Designing a nanobody against acylphosphatase

The starting design is a 122-residue nanobody (VHH) with no reliably predicted position on its target, acylphosphatase.

Target sequence: MKRRVHVLVYGRVQGVFFRDFTRRQAHRFGVKGWVRNLMDGSVEIMAEGDEENLKLFLDEVRKGPPLAVVEKLDVEWMDFKGEFLDFRITF

Starting nanobody: QVQLVESGGGSVQAGGSLRLSCAASGSTSNILLTGWYRQAPGKQRELVAAIYDDGSTNYADFVKGRFTISRDNAKNTVYLQMNSLKPEDTAVYYCKALSLSDDPRGDAIDYWGQGTQVTVSS

Structure prediction before any mutation:
Amino acid sequence: MKRRVHVLVYGRVQGVFFRDFTRRQAHRFGVKGWVRNLMDGSVEIMAEGDEENLKLFLDEVRKGPPLAVVEKLDVEWMDFKGEFLDFRITF
Amino acid sequence: QVQLVESGGGSVQAGGSLRLSCAASGSTSNILLTGWYRQAPGKQRELVAAIYDDGSTNYADFVKGRFTISRDNAKNTVYLQMNSLKPEDTAVYYCKALSLSDDPRGDAIDYWGQGTQVTVSS
Repeated sequence: MKRRVHVLVYGRVQGVFFRDFTRRQAHRFGVKGWVRNLMDGSVEIMAEGDEENLKLFLDEVRKGPPLAVVEKLDVEWMDFKGEFLDFRITF
Repeated sequence: QVQLVESGGGSVQAGGSLRLSCAASGSTSNILLTGWYRQAPGKQRELVAAIYDDGSTNYADFVKGRFTISRDNAKNTVYLQMNSLKPEDTAVYYCKALSLSDDPRGDAIDYWGQGTQVTVSS
């Protein structure tokens, strides 16, 4: 069952390999979408995929890469749109 | 190590056109994404347009139909063609490039140019 999720990641999450980590986890779990750094210091993710794989992907995002400190995730679940063909780091 | 040099800014009357250039030099083979941001006085920088290494593009909603981003791979240069300029487009325009680190596990690295002023008079 395919779903869509919008995520805001707060904490020490920029300059710690978070965007590339997120892309690697998305590839691992067959998740499509994008990740970007926001000007307020947070990381934003839009992701689509199978609901169970999205949950596993989010578990990894919540852990973060070794240098990151994830303090909060704001997660919004949405209906699948089929918008994405790959997972990209973007602006 | 990537260096970005913007050019092409200046003053123009409303309705006019400008073409911005962003020349990249240094270790450019790992650049995934190049784009333009702008910053008006008292505002935060905002994305204008971006182009990926595969040629796909992304535009901010306020740009639709007026600006075109393109790339000349032979010159390692990304262009922003700005048409139908409005006073609201007055800002410093910054080139940004996102490059992979040479480290196999490295993060993407952001590089910025120093900016070029665009002023649109009514």

All structures and outcomes here are computed predictions, and none has been checked by experiment. Numbering runs sequentially along each chain and follows no antibody scheme. Replacements are always in the nanobody, and each variant is compared with the parent sequence, the highest-ranking design up to that point.

1. What do L32Q and G35S in CDR1 do together with L100H and D107L in CDR3? The old residues have no dependable contacts. The variant ranks lower. It too lacks a settled position, so contacts cannot explain the drop.

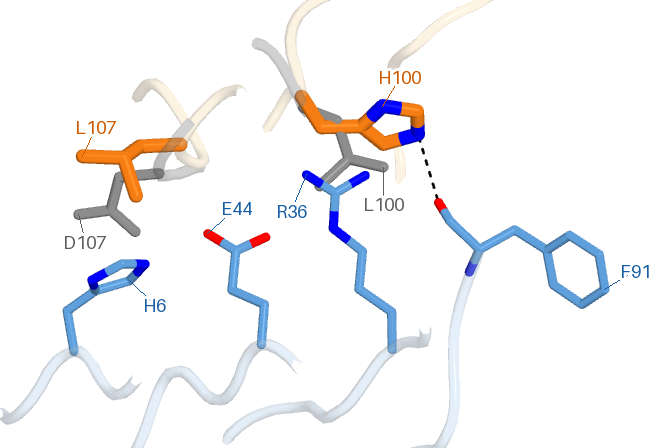
D107L and L100H near target H6, R36, E44 and F91, with the old binder laid onto the new pose (old side chains gray, new ones orange, target residues blue). The close-ups each come from a single predicted structure, whose polar contacts are dashed; the text goes by what most predictions agree on, which may be fewer bonds.

2. How does the nanobody fare with L33K in CDR1, Y52E in CDR2 and R105W in CDR3? Again, the old residues have no known partners. Predicted affinity is higher, and this becomes the parent sequence. K33 hydrogen bonds to the target's T90 and the backbone of F91, and lies against F91. E52 forms a salt bridge with target R88, while W105 rests on target R24. Lysine offers both a polar tip and a greasy stem, and aromatic rings pair well with arginine, but any of the three may be responsible.

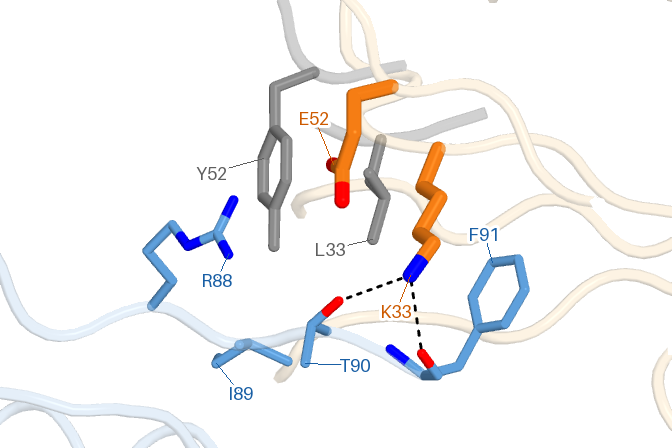
L33K and Y52E with target R88, I89, T90 and F91.

3. Does L32I matter, where the CDR1 leucine only grazes the target's I89? The replacement is predicted to be advantageous and is kept. Isoleucine touches I89 just as lightly, so the contacts leave the gain unexplained.

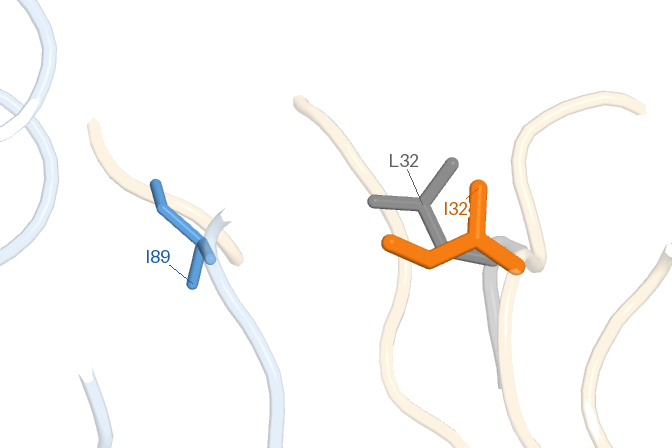
L32I beside target I89.

4. What happens with G35S, E52D, L100H and W105M? On the target, G35 brushes F91, E52 pairs with R88, L100 skims R23 and W105 covers R24. The variant ranks far lower and cannot be placed reliably. Losing the broad tryptophan ring is one plausible cause among the four changes.

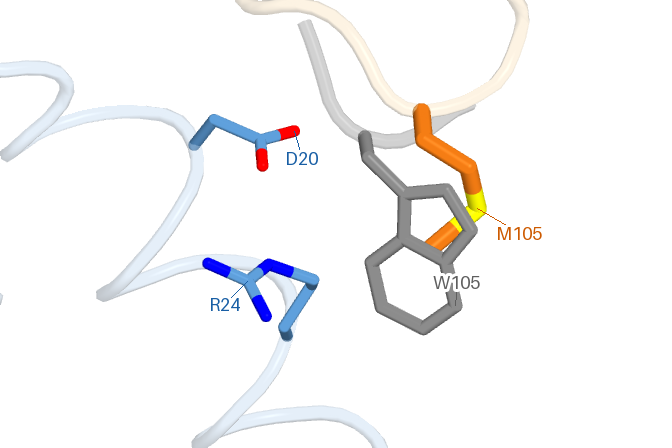
W105M with target D20 and R24, the variant laid onto the earlier design's pose.

5. What comes of the conservative pair K33R and W105Y? K33 bonds to the target's T90 and F91, and W105 lies on its R24. Predicted affinity is much lower, with no clear binding position. The charge and aromatic character survive, so exact shape probably matters at one or both sites.

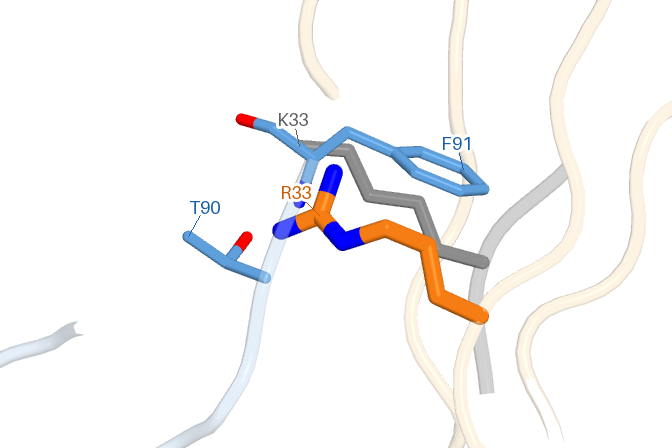
K33R with target T90 and F91.

6. What is the effect of D54N, at a CDR2 position with no lasting target contact? It is predicted to be tolerated, ranking about level, and the parent sequence stays. Asparagine finds no partner either, suggesting that this charge matters little.

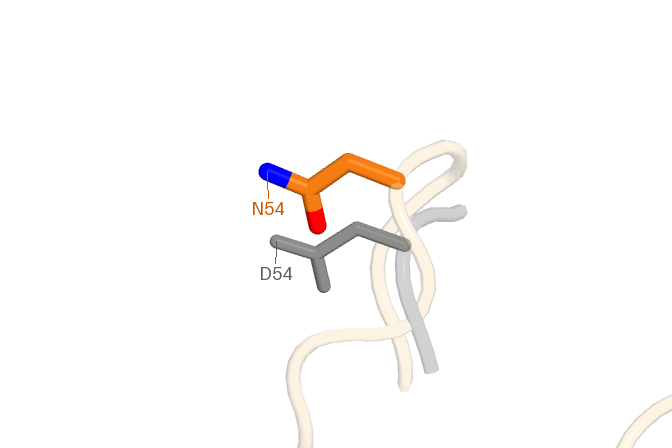
D54N, with no target residue close enough to be drawn.

7. How does K33Y do on its own? The lysine lies along the target's F91 and hydrogen bonds to its backbone and to T90. The replacement is predicted to be severely damaging, and the nanobody loses its defined position. A rigid, uncharged ring probably cannot reproduce the bonds made by lysine's flexible, charged tip.

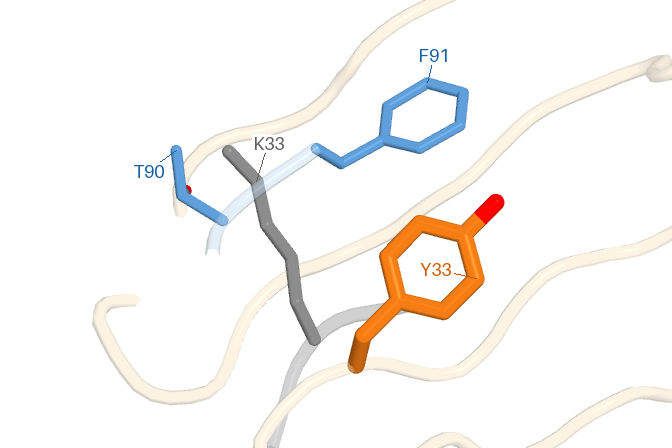
K33Y with target T90 and F91.

8. What about G106S with A108N in CDR3? G106 lightly touches the target's D20 and R23, while A108 sits against I89 and bonds through its backbone to R19. The variant ranks far lower and has no dependable placement. A larger, polar residue may fit poorly against I89, though the serine could contribute too.

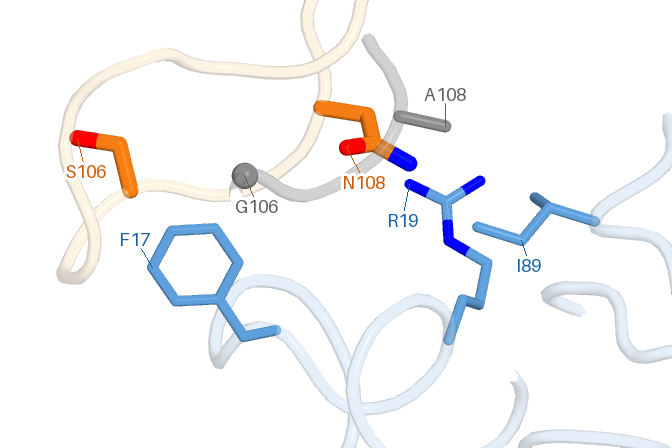
A108N and G106S with target F17, R19 and I89.

9. What does G106E do to the glycine's faint contact with target D20 and R23? Predicted affinity is essentially unchanged, and the replacement is not kept. Glutamate only brushes the target's F17 and D20 and forms no salt bridge. There appears to be room for a side chain in this version of the loop.

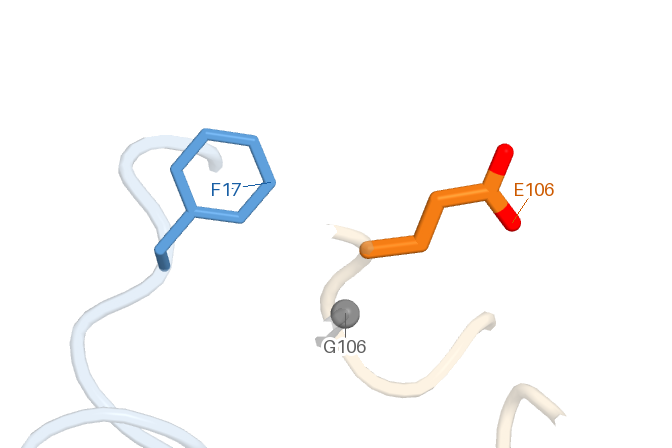
G106E beside target F17.

10. How does G106S fare alongside P104N? Both old residues graze the target's R23, and G106 also grazes D20. This variant ranks higher and becomes the parent sequence. S106 hydrogen bonds to R23, N104 has no stable contact, and the nanobody's L100 now settles against target I89. The new bond may help, as may a loop freed from proline's constraint.

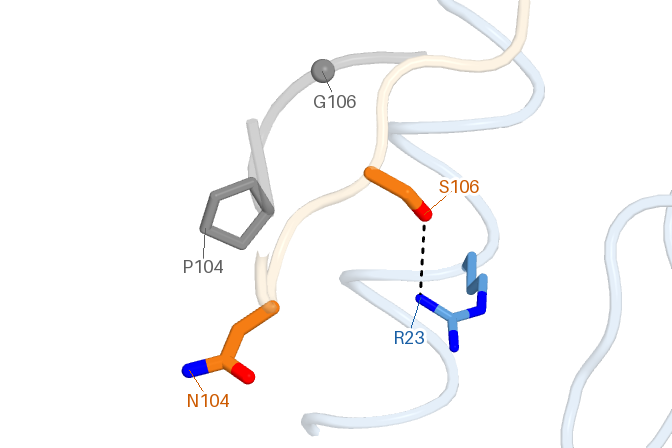
G106S and P104N with target R23, the old binder laid onto the new pose.

11. What follows from S106N and A108V? S106 bonds to the target's R23, and A108 rests on I89, its backbone now bonding to D20. Predicted affinity is far lower, and no convincing arrangement emerges. Both variants that enlarge A108 fare badly, which suggests a tight space, but both also alter position 106.

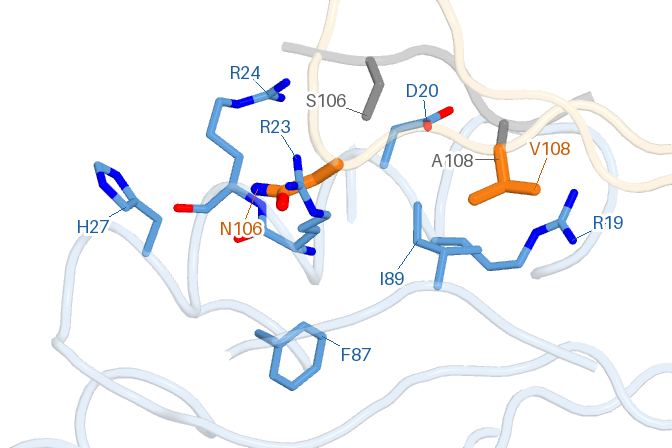
A108V and S106N with target R19, D20, R23, R24 and I89 among others, the variant laid onto the earlier design's pose.

12. What do K33T, K96I and D107H do together? Both lysines lie against the target's F91, K33 also supplies its hydrogen bonds, and D107 sits near the like-charged target D20. The combination is predicted to be very damaging, leaving the nanobody's position uncertain. Threonine is probably too short to stand in for K33, and changes around F91 may outweigh any relief of charge repulsion.

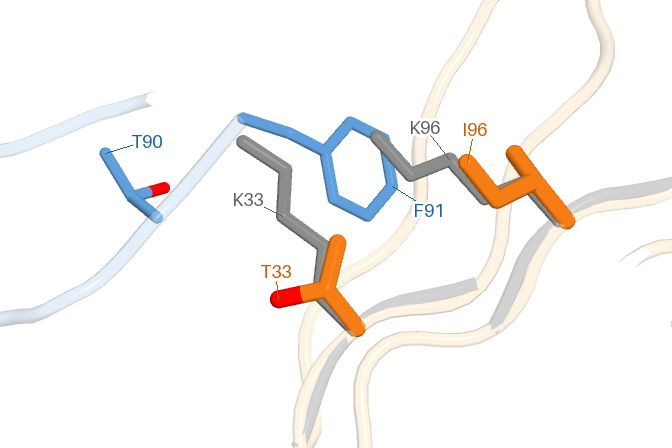
K33T and K96I with target T90 and F91, the variant laid onto the earlier design's pose.

13. How do E52D, D102R, S106G and D107Y perform? E52 no longer holds a steady contact, and D102 has none. S106 bonds to the target's R23, and D107 faces its D20. Predicted affinity is higher, and all four are carried forward. Y107 lies against target F17 and D20, while D52 and R102 have no regular partners. G106 merely skims D20, giving up the R23 bond, and L100 loses its close fit with target I89. Trading repulsion for aromatic contact is the likeliest benefit, although D107Y is never tested alone.

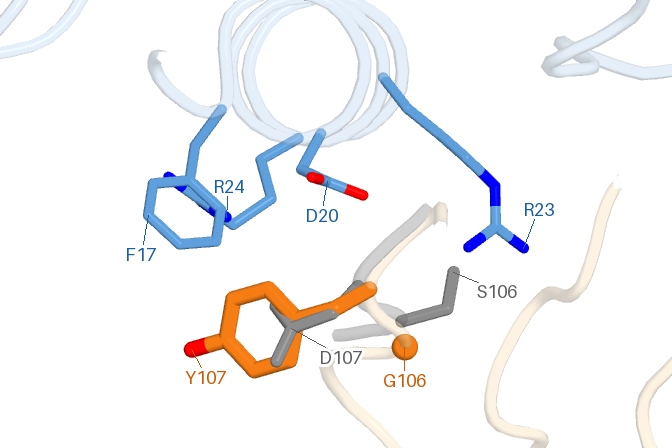
D107Y and S106G with target F17, D20, R23 and R24.

14. What is the result of K33D, T34H and Y107L? On the target, K33 holds T90 and F91, T34 brushes F91, and Y107 covers F17 and D20. The variant ranks much lower and docks differently. D33 now meets target F17 and forms a salt bridge with R19, H34 grazes F17, and L107 rests on target D86. These contacts apparently do not make up for those lost.

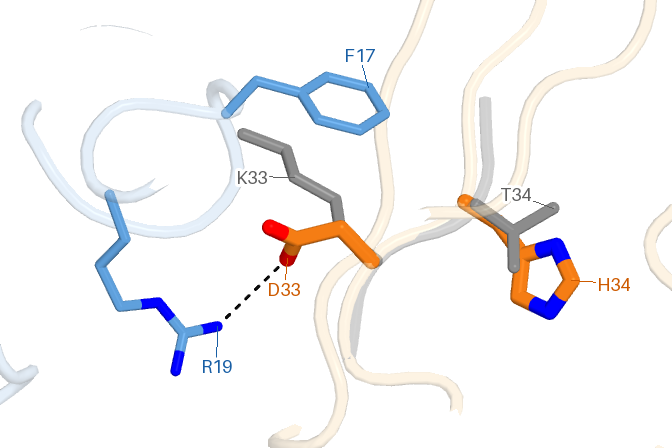
K33D and T34H with target F17 and R19, the old binder laid onto the new pose.

15. What happens when K33Y is paired with G106A? K33 bonds to the target's T90 and F91, and G106 just reaches D20. Predicted affinity is far lower, with no stable placement. This echoes K33Y alone, though the alanine may add its own cost.

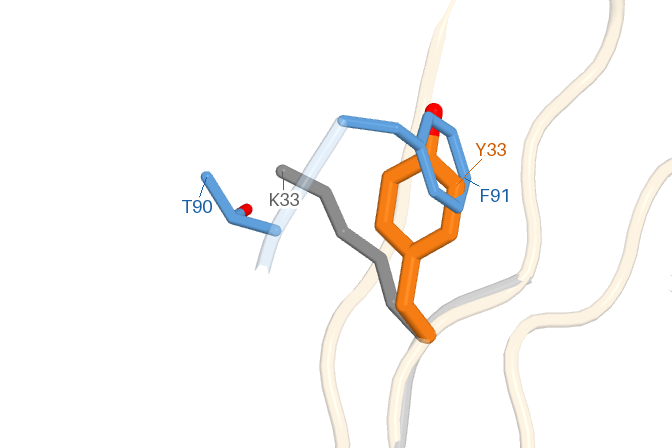
K33Y with target T90 and F91, the variant laid onto the earlier design's pose.

16. How does the CDR3 pair Y107H and D110I fare? Y107 lies on the target's F17 and D20, and D110 forms a salt bridge with its R19. The pair is predicted to be strongly damaging, and the docking becomes uncertain. Isoleucine cannot pair with arginine's charge and histidine offers a smaller ring, so either could be responsible.

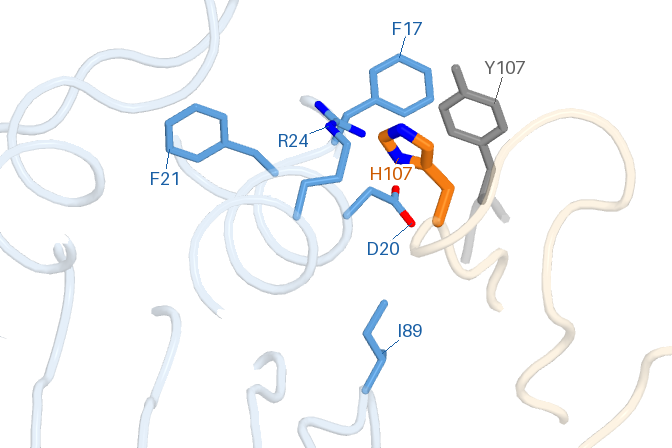
Y107H with target F17, D20, F21, R24 and I89, the variant laid onto the earlier design's pose.

17. What do the bulkier residues of G35R and L100W bring? G35 is in slight contact with the target's F91, and L100 with D20, R23 and I89. The variant ranks far lower and has no well-defined position. A light contact need not mean spare room, and either side chain may crowd the interface.

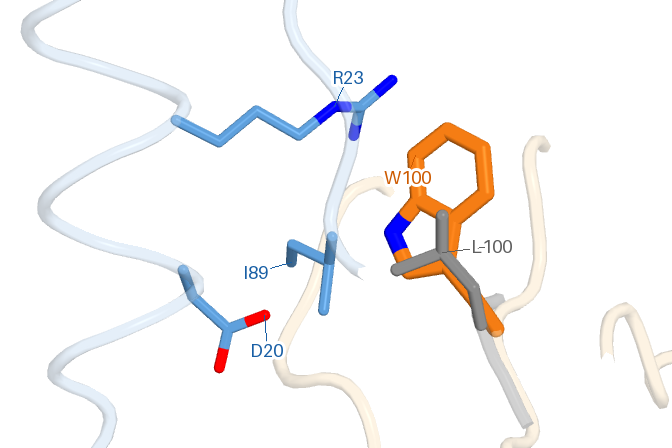
L100W with target D20, R23 and I89, the variant laid onto the earlier design's pose.

18. What if Y107H comes with D110W? Y107 again starts against the target's F17 and D20, and D110 is paired with R19. Predicted affinity is much lower, without a reliable docking. Tryptophan can stack on arginine but cannot make a salt bridge. Since both D110 variants include Y107H, the cause remains shared.

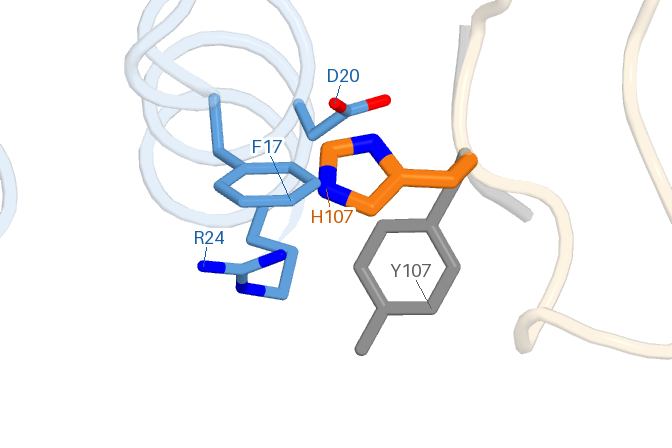
Y107H with target F17, D20 and R24, the variant laid onto the earlier design's pose.

19. What does G106A do alone, where glycine just touches the target's D20? It is predicted to be heavily damaging. Alanine makes the same faint contact, so the contacts offer no explanation. Glutamate and serine were accepted in earlier loops, so the present loop, with Y107 next door, may depend on glycine's backbone freedom.

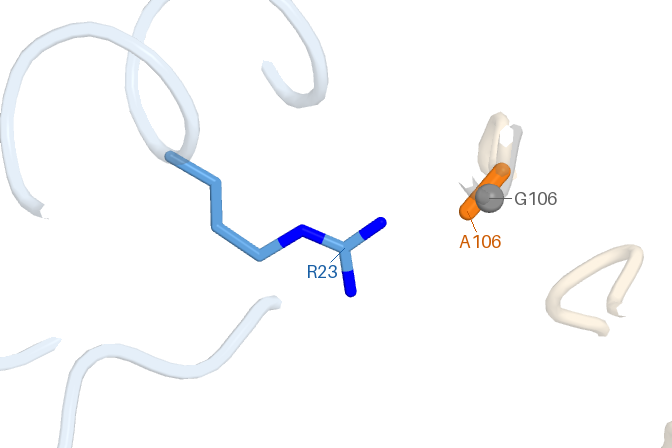
G106A beside target R23.

The best design overall is variant 13, which carries L32I, L33K, Y52D, D102R, P104N, R105W and D107Y relative to the start. It ranks far higher than the starting nanobody, and its predicted interface is moderately confident.

Final nanobody: QVQLVESGGGSVQAGGSLRLSCAASGSTSNIIKTGWYRQAPGKQRELVAAIDDDGSTNYADFVKGRFTISRDNAKNTVYLQMNSLKPEDTAVYYCKALSLSRDNWGYAIDYWGQGTQVTVSS

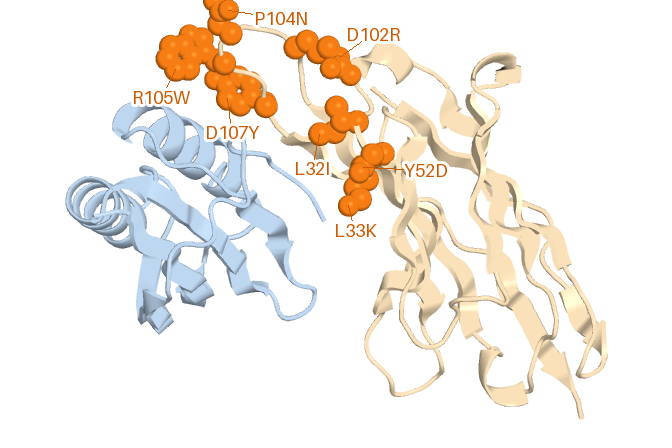
The whole final complex, with the target pale blue, the binder pale orange and side chains that differ from the start as orange spheres.

What does this target want from a binder? The predictions favor enclosing its exposed, largely hydrophobic loop residues. The target's terminal F91 is surrounded by the nanobody's K33, Y37, L47, A50, K96 and L98, with L98 also reaching target I89 and T90. Framework residues Y37, R45 and W112 cover target M39. Lysine at 33 is the best-supported choice, combining hydrogen bonds with nonpolar contact, and every variant that replaces it ranks far lower.

Along the target's helix, the predictions favor large aromatic residues in CDR3, with W105 on R24 and Y107 against D20 and nearby F17. They also favor an acid at 110 for target R19, and a small residue at 108 that fits against target I89 while its backbone bonds to D20. These preferences come from combined replacements and are less certain.

The models argue against adding a side chain at 106 in the final loop, and more tentatively against bulk at 35, 100 or 108 and an acid at 107 facing the target's D20.